Q: What surface of the target does this antibody Fv cover?

A: The target is a 2Fe-2S ferredoxin-type domain-containing protein from Acidobacteriota. The Fv covers a patch of short strands and loops, where a serine-rich loop with acidic residues lies between two partly hydrophobic areas. Every structure and every verdict on binding here comes from computation, with no experimental measurement behind it.

Q: Here is the target sequence: MAAPTTLFRPFTRLVKITILGKEFEVPENNPLLRCFQYLAPEAISYGRFCWNGECQSCRISFDLGDESASRAAISCKLMVQDGMRINGLTSEIRYGLRTLDLPKADE

And here is the starting design: VH: EVKLLESGGGLVKPGGSLKLSCTASGITISKYGMSWVRQIPEKRLEWVASIGFDGDIEYPDSVAGRFTISRDNVRNILYLQMSSLRSEDTALYYCARDPGLVYWGQGTLVTVSS VL: DIVMTQAAFSNPVTLGTSASISCRSTKSLLFSENINLLYWYLQKPGQSPQLLIYQASKRFSGVPNRFSSSGSGTDFTLRISRVEAEDVGVYYCAQDYDLPFTFGGGTKLEIK

The predicted pose of the binder on its target:
């Protein structure tokens, strides 16, 4: 099989994340990019993402709450965690999530 | 109160091995990523290992294949297994909590010398 | 690897005046519109490093507002207004744009 399949890893519950301050529920036990696909299946599925860590199109910046500072990661490799807060997106991800009515990144 | 305490440093000969521990209290290390960073006194800080909250592990080329980061989530202890030690590995080794390396321990000194 | 460059010493400053510390990277750290993947740390004498600034401009919790940072791309400046005796130490910039994560060589802040 070429690039990773779009199948979700098994999950029994949804976890809460925020994207630019807005809350969403996404599948546990999945990479964050797969969780973005869960939220916006068409735009993310047809986006120009490698799904294997070789490109930087799926980069995001995140933190894990008030006692942390943010760091960058590639969402195709980063496993989702309850309480994860996404505070920076590449233009590719922002466009893929355009249907979610996200606030402007700056504020 | 978050406390990180490194231990296991000491004097070791080149080619030898040493296992460092970082005991954490006030945080659950399995919820966060953890890193090891080393410092030669009055010299540059150098990142040497990270383990993500999801278990993803990264090393720089300078230690890849020689160092292994791991953790015991039940005991809340982070480890750094060092092997094939070289004189350039002599440093004060800190553990720190990710994202952002926001809490640091006091460090444990590793000296690699004949 | 991204090299982070700092001068080893700042000019000594008088208590209550301002100081500036520069940091330059060999590659742009701009990740998205306003996010530069740059950190500032302070290591006080005999202590471990402590985080001051992340994303080039955001103060970490508990850091006094007399610390600020500006810059984008490859050139960054940490500014300390009304320098206090407790600000003595070595200031490191660091980047997490690319692996390996790298630190600058540190700039020592001295009081006259």
């Amino acid at each position: 099989m070429a690039a990773p399949t779009t199948l979700f890893r098994p999950f029994t519950r949804l976890v809460k994340i925020t994207i630019l301050g807005k809350e969403f529920e996404v599948p546990e036990n999945n990479p964050l990019l797969r969780c973005f696909q869960y939220l916006a299946p068409e735009a993310i599925s047809y986006g120009r993402f490698c799904w294997n860590g070789e490109c930087q199109s799926c980069r995001i910046s995140f933190d894990l709450g008030d006692e942390s500072a943010s760091r960058a990661a590639i969402s195709c490799k980063l496993m989702v965690q309850d309480g994860m807060r996404i505070n920076g997106l590449t233009s590719e991800i922002r466009y893929g999530l355009r249907t979610l009515d996200l606030p402007k990144a700056d504020e | 109160e978050v406390k990180l305490l490194e231990s296991g440093g000491g004097l070791v000969k080149p080619g030898g091995s040493l296992k460092l521990s970082c005991t954490a209290s006030g945080i659950t290390i399995s919820k966060y990523g953890m890193s090891w960073v080393r410092q030669i006194p009055e010299k540059r800080l150098e990142w040497v290992a990270s383990i993500g909250f999801d278990g993803d592990i990264e090393y720089p080329d300078s230690v890849a294949g020689r160092f292994t980061i791991s953790r015991d989530n039940v005991r809340n202890i982070l480890y750094l297994q060092m092997s094939s030690l070289r004189s350039e590995d002599t440093a004060l080794y800190y553990c720190a909590r990710d994202p952002g390396l926001v809490y640091w321990g006091q460090g444990t000194l590793v000296t690699v010398s004949s | 690897d991204i090299v982070m460059t700092q001068a080893a010493f700042s000019n000594p400053v008088t208590l209550g005046t301002s100081a500036s510390i520069s940091c330059r990277s060999t590659k742009s750290l701009l990740f998205s519109e306003n996010i530069n993947l740059l950190y500032w740390y302070l290591q006080k004498p005999g202590q471990s490093p402590q985080l001051l600034i992340y994303q080039a401009s955001k103060r970490f919790s508990g850091v006094p507002n007399r610390f600020s940072s500006s810059g984008s791309g490859t050139d960054f400046t940490l500014r300390i207004s009304r320098v206090e005796a407790e600000d003595v130490g070595v200031y490191y910039c660091a980047q997490d744009y690319d692996l390996p994560f790298t630190f600058g060589g540190g700039t020592k802040l001295e009081i006259k």

With each chain numbered sequentially, not by an antibody scheme, what touches what?

A: Heavy-chain CDR-H2 lies against target L78, M79, Q81 and M84. CDR-H3 and light-chain CDR-L2 meet the target loop around E67 to S70, while CDR-L1 reaches the target strands around R59 and G88.

Q: The first candidate is light-chain F31Y. How does it compare with the start?

A: It is strongly disfavored by the calculation. F31, in CDR-L1, rests against target R59, I60, G88, L89 and T90. With tyrosine, the complex cannot be modelled reliably, so there are no new contacts to read. The added hydroxyl may be hard to accommodate there.

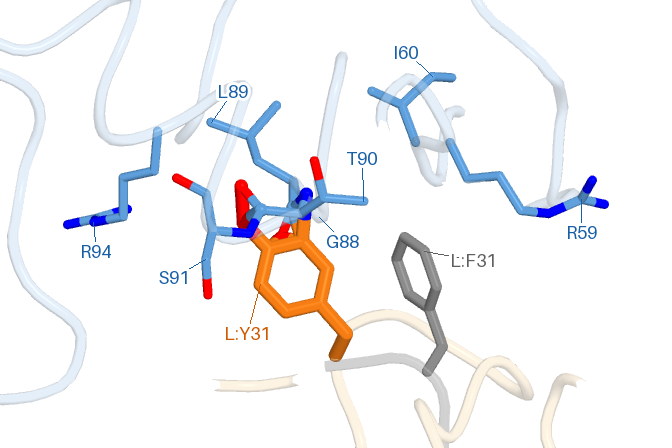
Light-chain F31Y beside target R59, I60 and G88 to T90, with the old side chain gray, the new one orange and target residues blue. Dashes in these pictures mark polar contacts in a single prediction; a bond that most other predictions lack is treated as absent in the text.

Q: What about heavy-chain K31Q?

A: The calculation is indifferent. This CDR-H1 residue hydrogen-bonds to target Q81 through its backbone, which glutamine does equally well. Elsewhere, light-chain F101 gains contact with target R71, while heavy-chain F53 loses target L78 and heavy-chain D54 loses its bond to target M79. The starting design remains the running best.

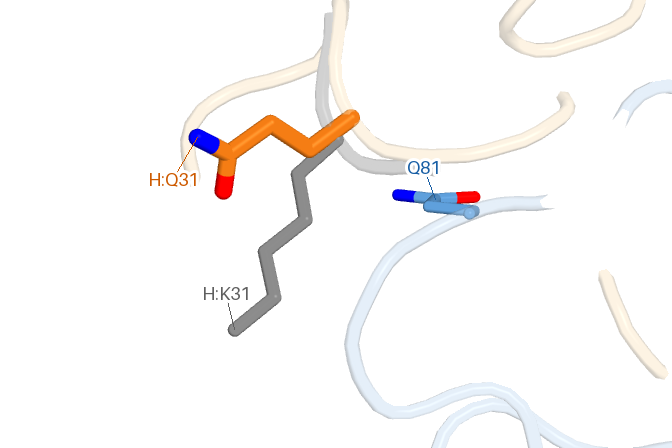
Heavy-chain K31Q next to target Q81.

Q: And heavy-chain F53H, in CDR-H2?

A: That is favored by the calculation and becomes the running best. Phenylalanine lies against target L78, M79, Q81 and M84. Histidine keeps L78 and Q81, leaves M84, reaches F62 and L64, and hydrogen-bonds to the M79 backbone. The likely advantage is a flat ring that can both pack and satisfy a backbone polar group.

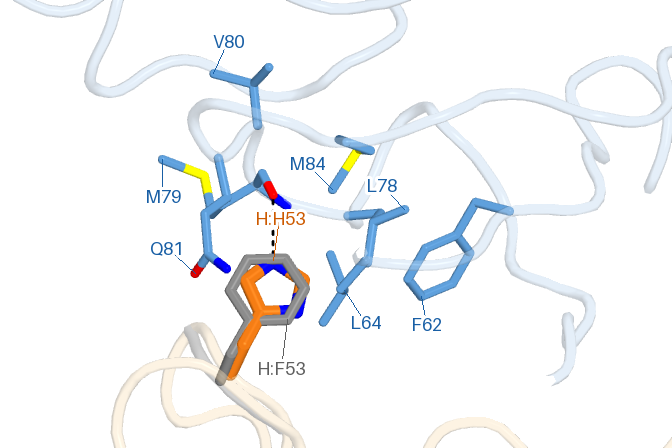
Heavy-chain F53H among target F62, L64, L78, M79, Q81 and M84.

Q: With that histidine in place, how does light-chain F31Y fare?

A: Again the calculation disfavors it heavily. This time the contacts can be read: tyrosine touches target R59 and I60 and hydrogen-bonds to their backbones, but gives up G88, L89 and T90. Light-chain Q55 gains a bond to target N87, and heavy-chain H53 loses target L64. Apparently the new bonds cannot replace a side chain that bridges both strands.

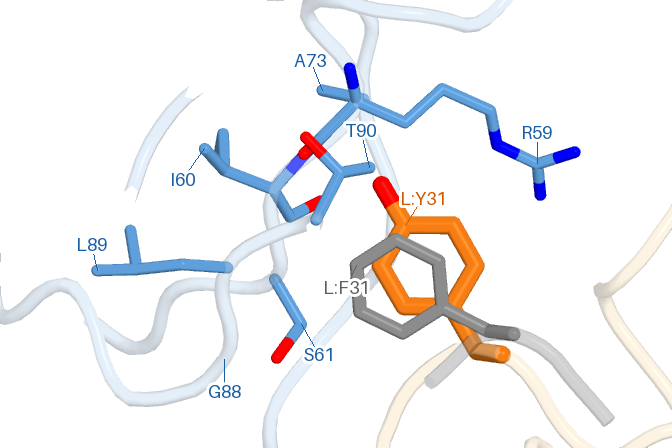
Light-chain F31Y with target R59 to S61 and G88 to T90.

Q: Suppose the edit is light-chain F31V?

A: Valine is also disfavored by a wide margin. No dependable arrangement of the complex emerges, so any explanation is tentative. Valine is hydrophobic but short and branched close to the backbone, and it may be unable to span from target R59 to L89 as phenylalanine does.

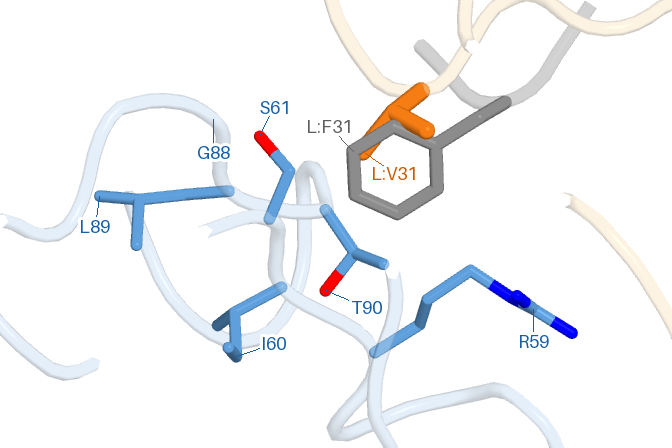
Light-chain F31V near target R59, I60, G88, L89 and T90.

Q: What does heavy-chain P99N do in CDR-H3?

A: It comes out level with the running best and is not kept. Proline sits against target L64, S68 and R71. Asparagine touches F62 and R71, hydrogen-bonds to R71 and the F62 backbone, and pairs backbone to backbone with A69. Meanwhile, heavy-chain H53 loses target L64, and light-chain Q55 loses its bond to target S70. The gains and losses seem to cancel.

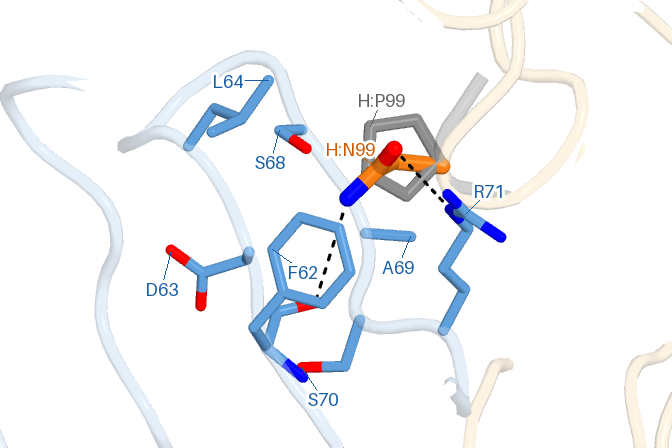
Heavy-chain P99N amid target F62, L64, S68, A69 and R71.

Q: How about heavy-chain Y32K and Y103N together with light-chain S32E?

A: The calculation has no real preference, so none is carried forward. In CDR-H1, heavy-chain K32 trades tyrosine's contact with target L64 for a salt bridge to D66. In CDR-H3, N103 drops tyrosine's hydrogen bond to target E67. Heavy-chain R97 also bridges to D66, while losing its bond to the E67 backbone. In CDR-L1, where serine only grazes target L89, E32 packs against that residue and bonds to its backbone. The individual effects cannot be separated.

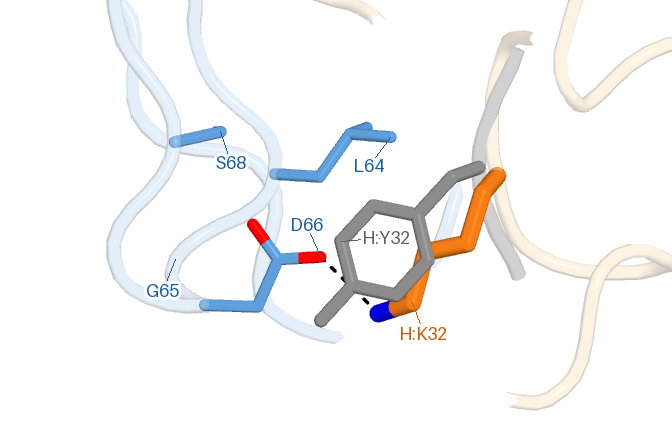
Heavy-chain Y32K by target L64, D66 and S68.

Q: And light-chain I35N, also in CDR-L1?

A: There is essentially no change, and isoleucine stays. It only brushes target N87 and G88. Asparagine hydrogen-bonds to target S61, and light-chain Q55 adds a bond to target N87. Such bonds may merely replace ones the same groups would make with water.

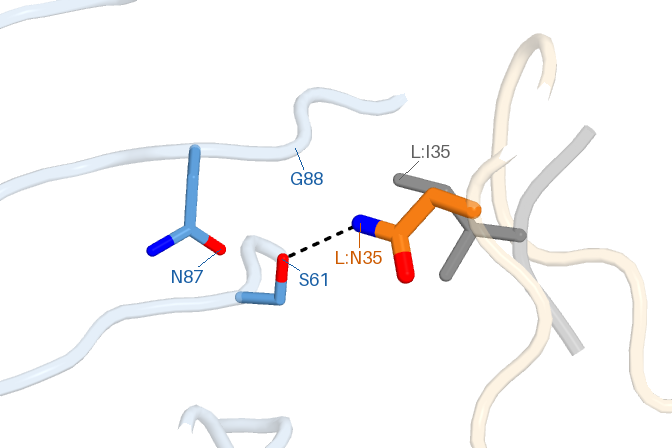
Light-chain I35N near target S61, N87 and G88.

Q: What happens with light-chain S32K?

A: It is sharply disfavored by the calculation. Lysine swaps serine's faint contact with target L89 for a hydrogen bond to S91, while heavy-chain H53 loses target L64 and L78. A positive charge near target R94 might be unwelcome, but the contacts do not clearly account for so large a drop.

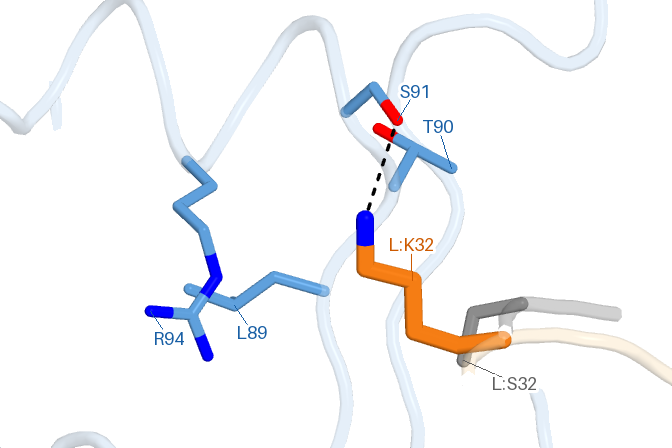
Light-chain S32K alongside target L89, T90, S91 and R94.

Q: Take heavy-chain Y32T and H53L with light-chain I35S. What is the result?

A: The calculation strongly disfavors the set. No trustworthy model of the complex results. The edits remove the heavy-chain tyrosine on target L64, the histidine bonded to the target M79 backbone, and the light-chain isoleucine's slight contact with target N87 and G88. Losing both rings could weaken the heavy-chain side, but no single edit can be blamed.

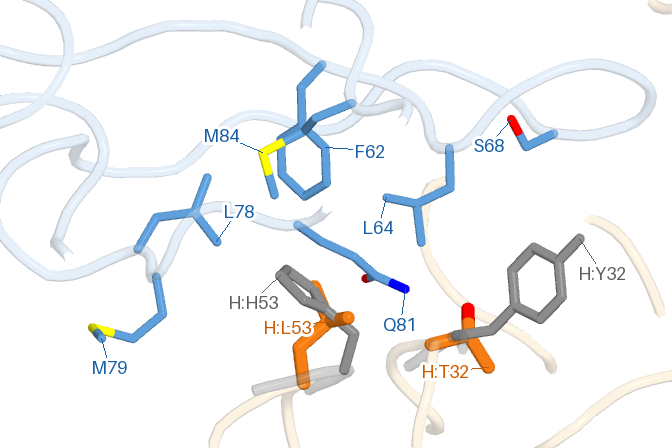
Heavy-chain H53L and Y32T facing target F62, L64, L78, M79 and Q81.

Q: What of heavy-chain H53F and V102A, plus light-chain N34D?

A: This candidate is disfavored too, though less severely. Heavy-chain F53 lies along target L78 to Q81 and M84, but cannot make histidine's backbone bond. In CDR-H3, A102 loses valine's contact with target A69. In CDR-L1, D34 loses asparagine's marginal contact with target D106, possibly through like-charge repulsion. Light-chain Q55 gains contact with target S70. The decline fits the earlier preference for histidine, though all three edits may contribute.

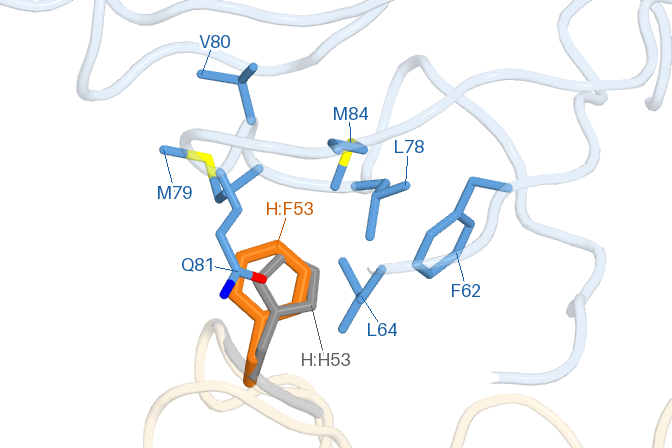
Heavy-chain H53F against target L78, M79, V80, Q81 and M84.

Q: How does light-chain L37Y do?

A: The calculation disfavors it. This CDR-L1 leucine touches target A72, and tyrosine adds S61. Light-chain D98 gains a salt bridge to target R59, and light-chain Q55 touches target S70. Heavy-chain H53 gains a bond to target Q81 but loses L64 and L78. The bulkier ring may nudge the whole Fv out of position, though the contacts leave the cause uncertain.

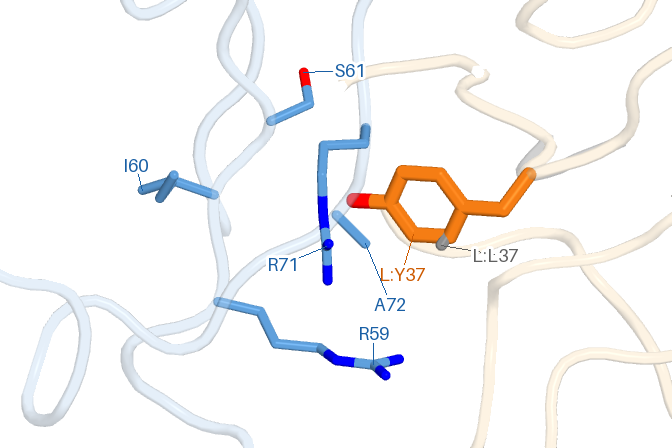
Light-chain L37Y close to target S61 and A72.

Q: And heavy-chain P99D?

A: Aspartate is favored by the calculation, giving a new running best that also keeps heavy-chain H53. It gives up proline's contacts with target L64 and R71, stays against S68, hydrogen-bonds to it, and pairs backbone to backbone with A69. Light-chain Q55 gains target S70 packing and an N87 bond, light-chain F60 reaches target A69, and heavy-chain H53 loses target L64. Asparagine made the A69 pairing without benefit, so the advantage may lie in the S68 bond and a closer fit around this loop.

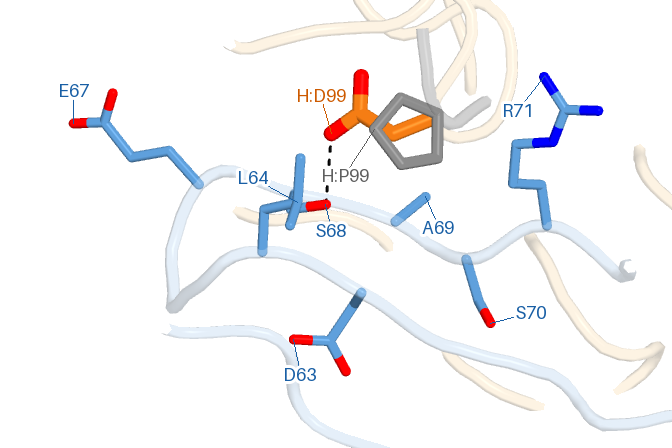
Heavy-chain P99D with target L64, S68, A69 and R71.

Q: On that background, what does light-chain S32N give?

A: It is disfavored by the calculation. Asparagine turns serine's light touch on target L89 into a hydrogen bond to its backbone, and nothing else notable changes. The contacts do not explain the decline.

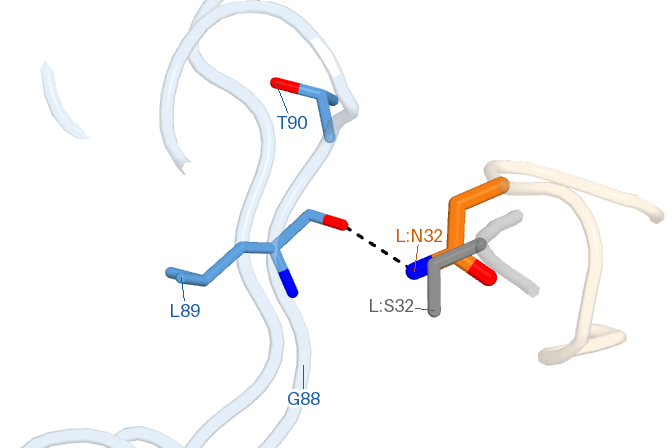
Light-chain S32N beside target G88, L89 and T90.

Q: What about light-chain F31L, Y54H and F60W together?

A: The calculation favors this trio, and all three join the running best. Light-chain L31 keeps every phenylalanine contact on both target strands and adds S61. Framework H54 stays on target A69 and S70 and adds a hydrogen bond to the S70 backbone. In CDR-L2, W60 covers target E67 to A69 as phenylalanine did. Light-chain D96 now touches target A72, light-chain Y97 gains a bond to target R59, and heavy-chain D99 replaces its backbone pairing with another bond to the target A69 backbone. Leucine seems to have the reach valine lacks without tyrosine's hydroxyl, but the credit belongs to the group.

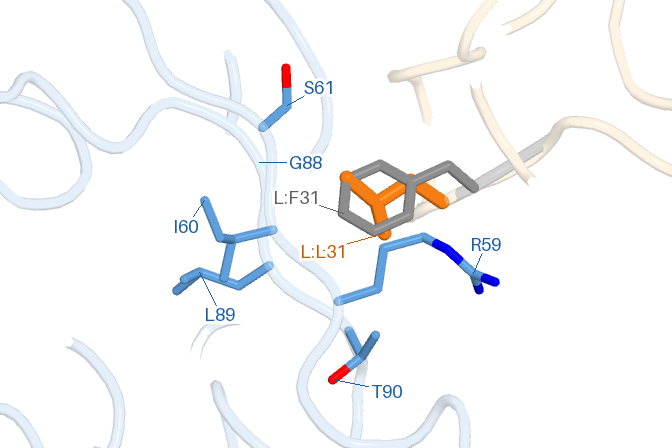
Light-chain F31L with target R59 to S61 and G88 to T90.

Q: And heavy-chain H53F by itself?

A: The reversal is disfavored by the calculation. Histidine here rests on target L78 and Q81 and hydrogen-bonds to Q81 and the M79 backbone. Phenylalanine touches F62, L78, Q81 and M84 but forms neither bond. This isolated edit supports the inference that polar contacts matter more here than broader packing.

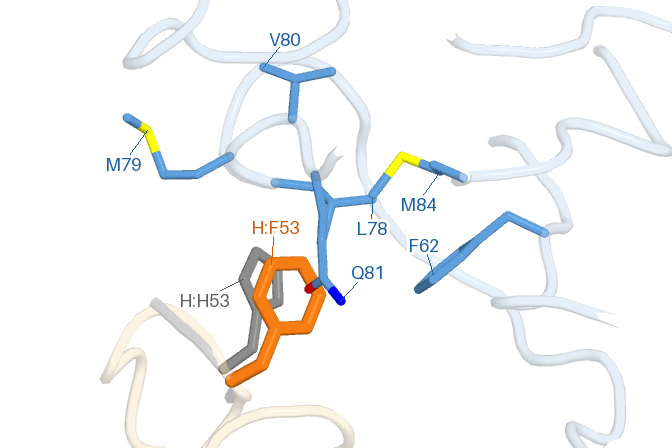
Heavy-chain H53F among target F62, L78, M79, Q81 and M84.

Q: Which design is best overall?

A: The one carrying heavy-chain F53H and P99D with light-chain F31L, Y54H and F60W. It is strongly favored over the start, and its interface is predicted with confidence.

Its sequence is: VH: EVKLLESGGGLVKPGGSLKLSCTASGITISKYGMSWVRQIPEKRLEWVASIGHDGDIEYPDSVAGRFTISRDNVRNILYLQMSSLRSEDTALYYCARDDGLVYWGQGTLVTVSS VL: DIVMTQAAFSNPVTLGTSASISCRSTKSLLLSENINLLYWYLQKPGQSPQLLIHQASKRWSGVPNRFSSSGSGTDFTLRISRVEAEDVGVYYCAQDYDLPFTFGGGTKLEIK

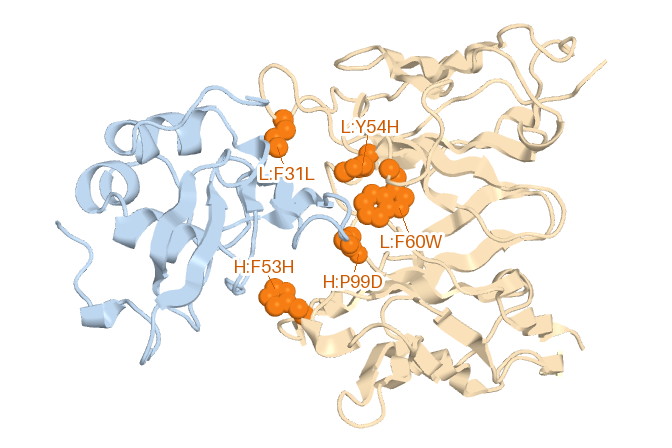
The whole final complex, with the target pale blue, the binder pale orange and the side chains that differ from the start as orange spheres.

Q: So what does this target want from a binder?

A: The predictions favor three anchors. At heavy-chain 53, they prefer histidine, which both packs and hydrogen-bonds near target M79 and Q81. At heavy-chain 99, they prefer aspartate, bonded to target S68 and A69. At light-chain 31, they prefer a hydrophobic side chain, leucine or phenylalanine, that spans target R59 to L89.

Around these, the best model has light-chain Y39, H54 and Q55 bonding to target S70, and light-chain W60 covering target E67 to A69. Heavy-chain D98 and light-chain D98 form salt bridges with target R71 and R59 respectively, though neither position was varied.

The predictions argue against tyrosine or valine at light-chain 31, lysine or asparagine at light-chain 32, tyrosine at light-chain 37, and phenylalanine at heavy-chain 53. An extra hydrogen bond alone often fails to improve predicted binding, especially when it costs the packing that ties the two target strands to the binder.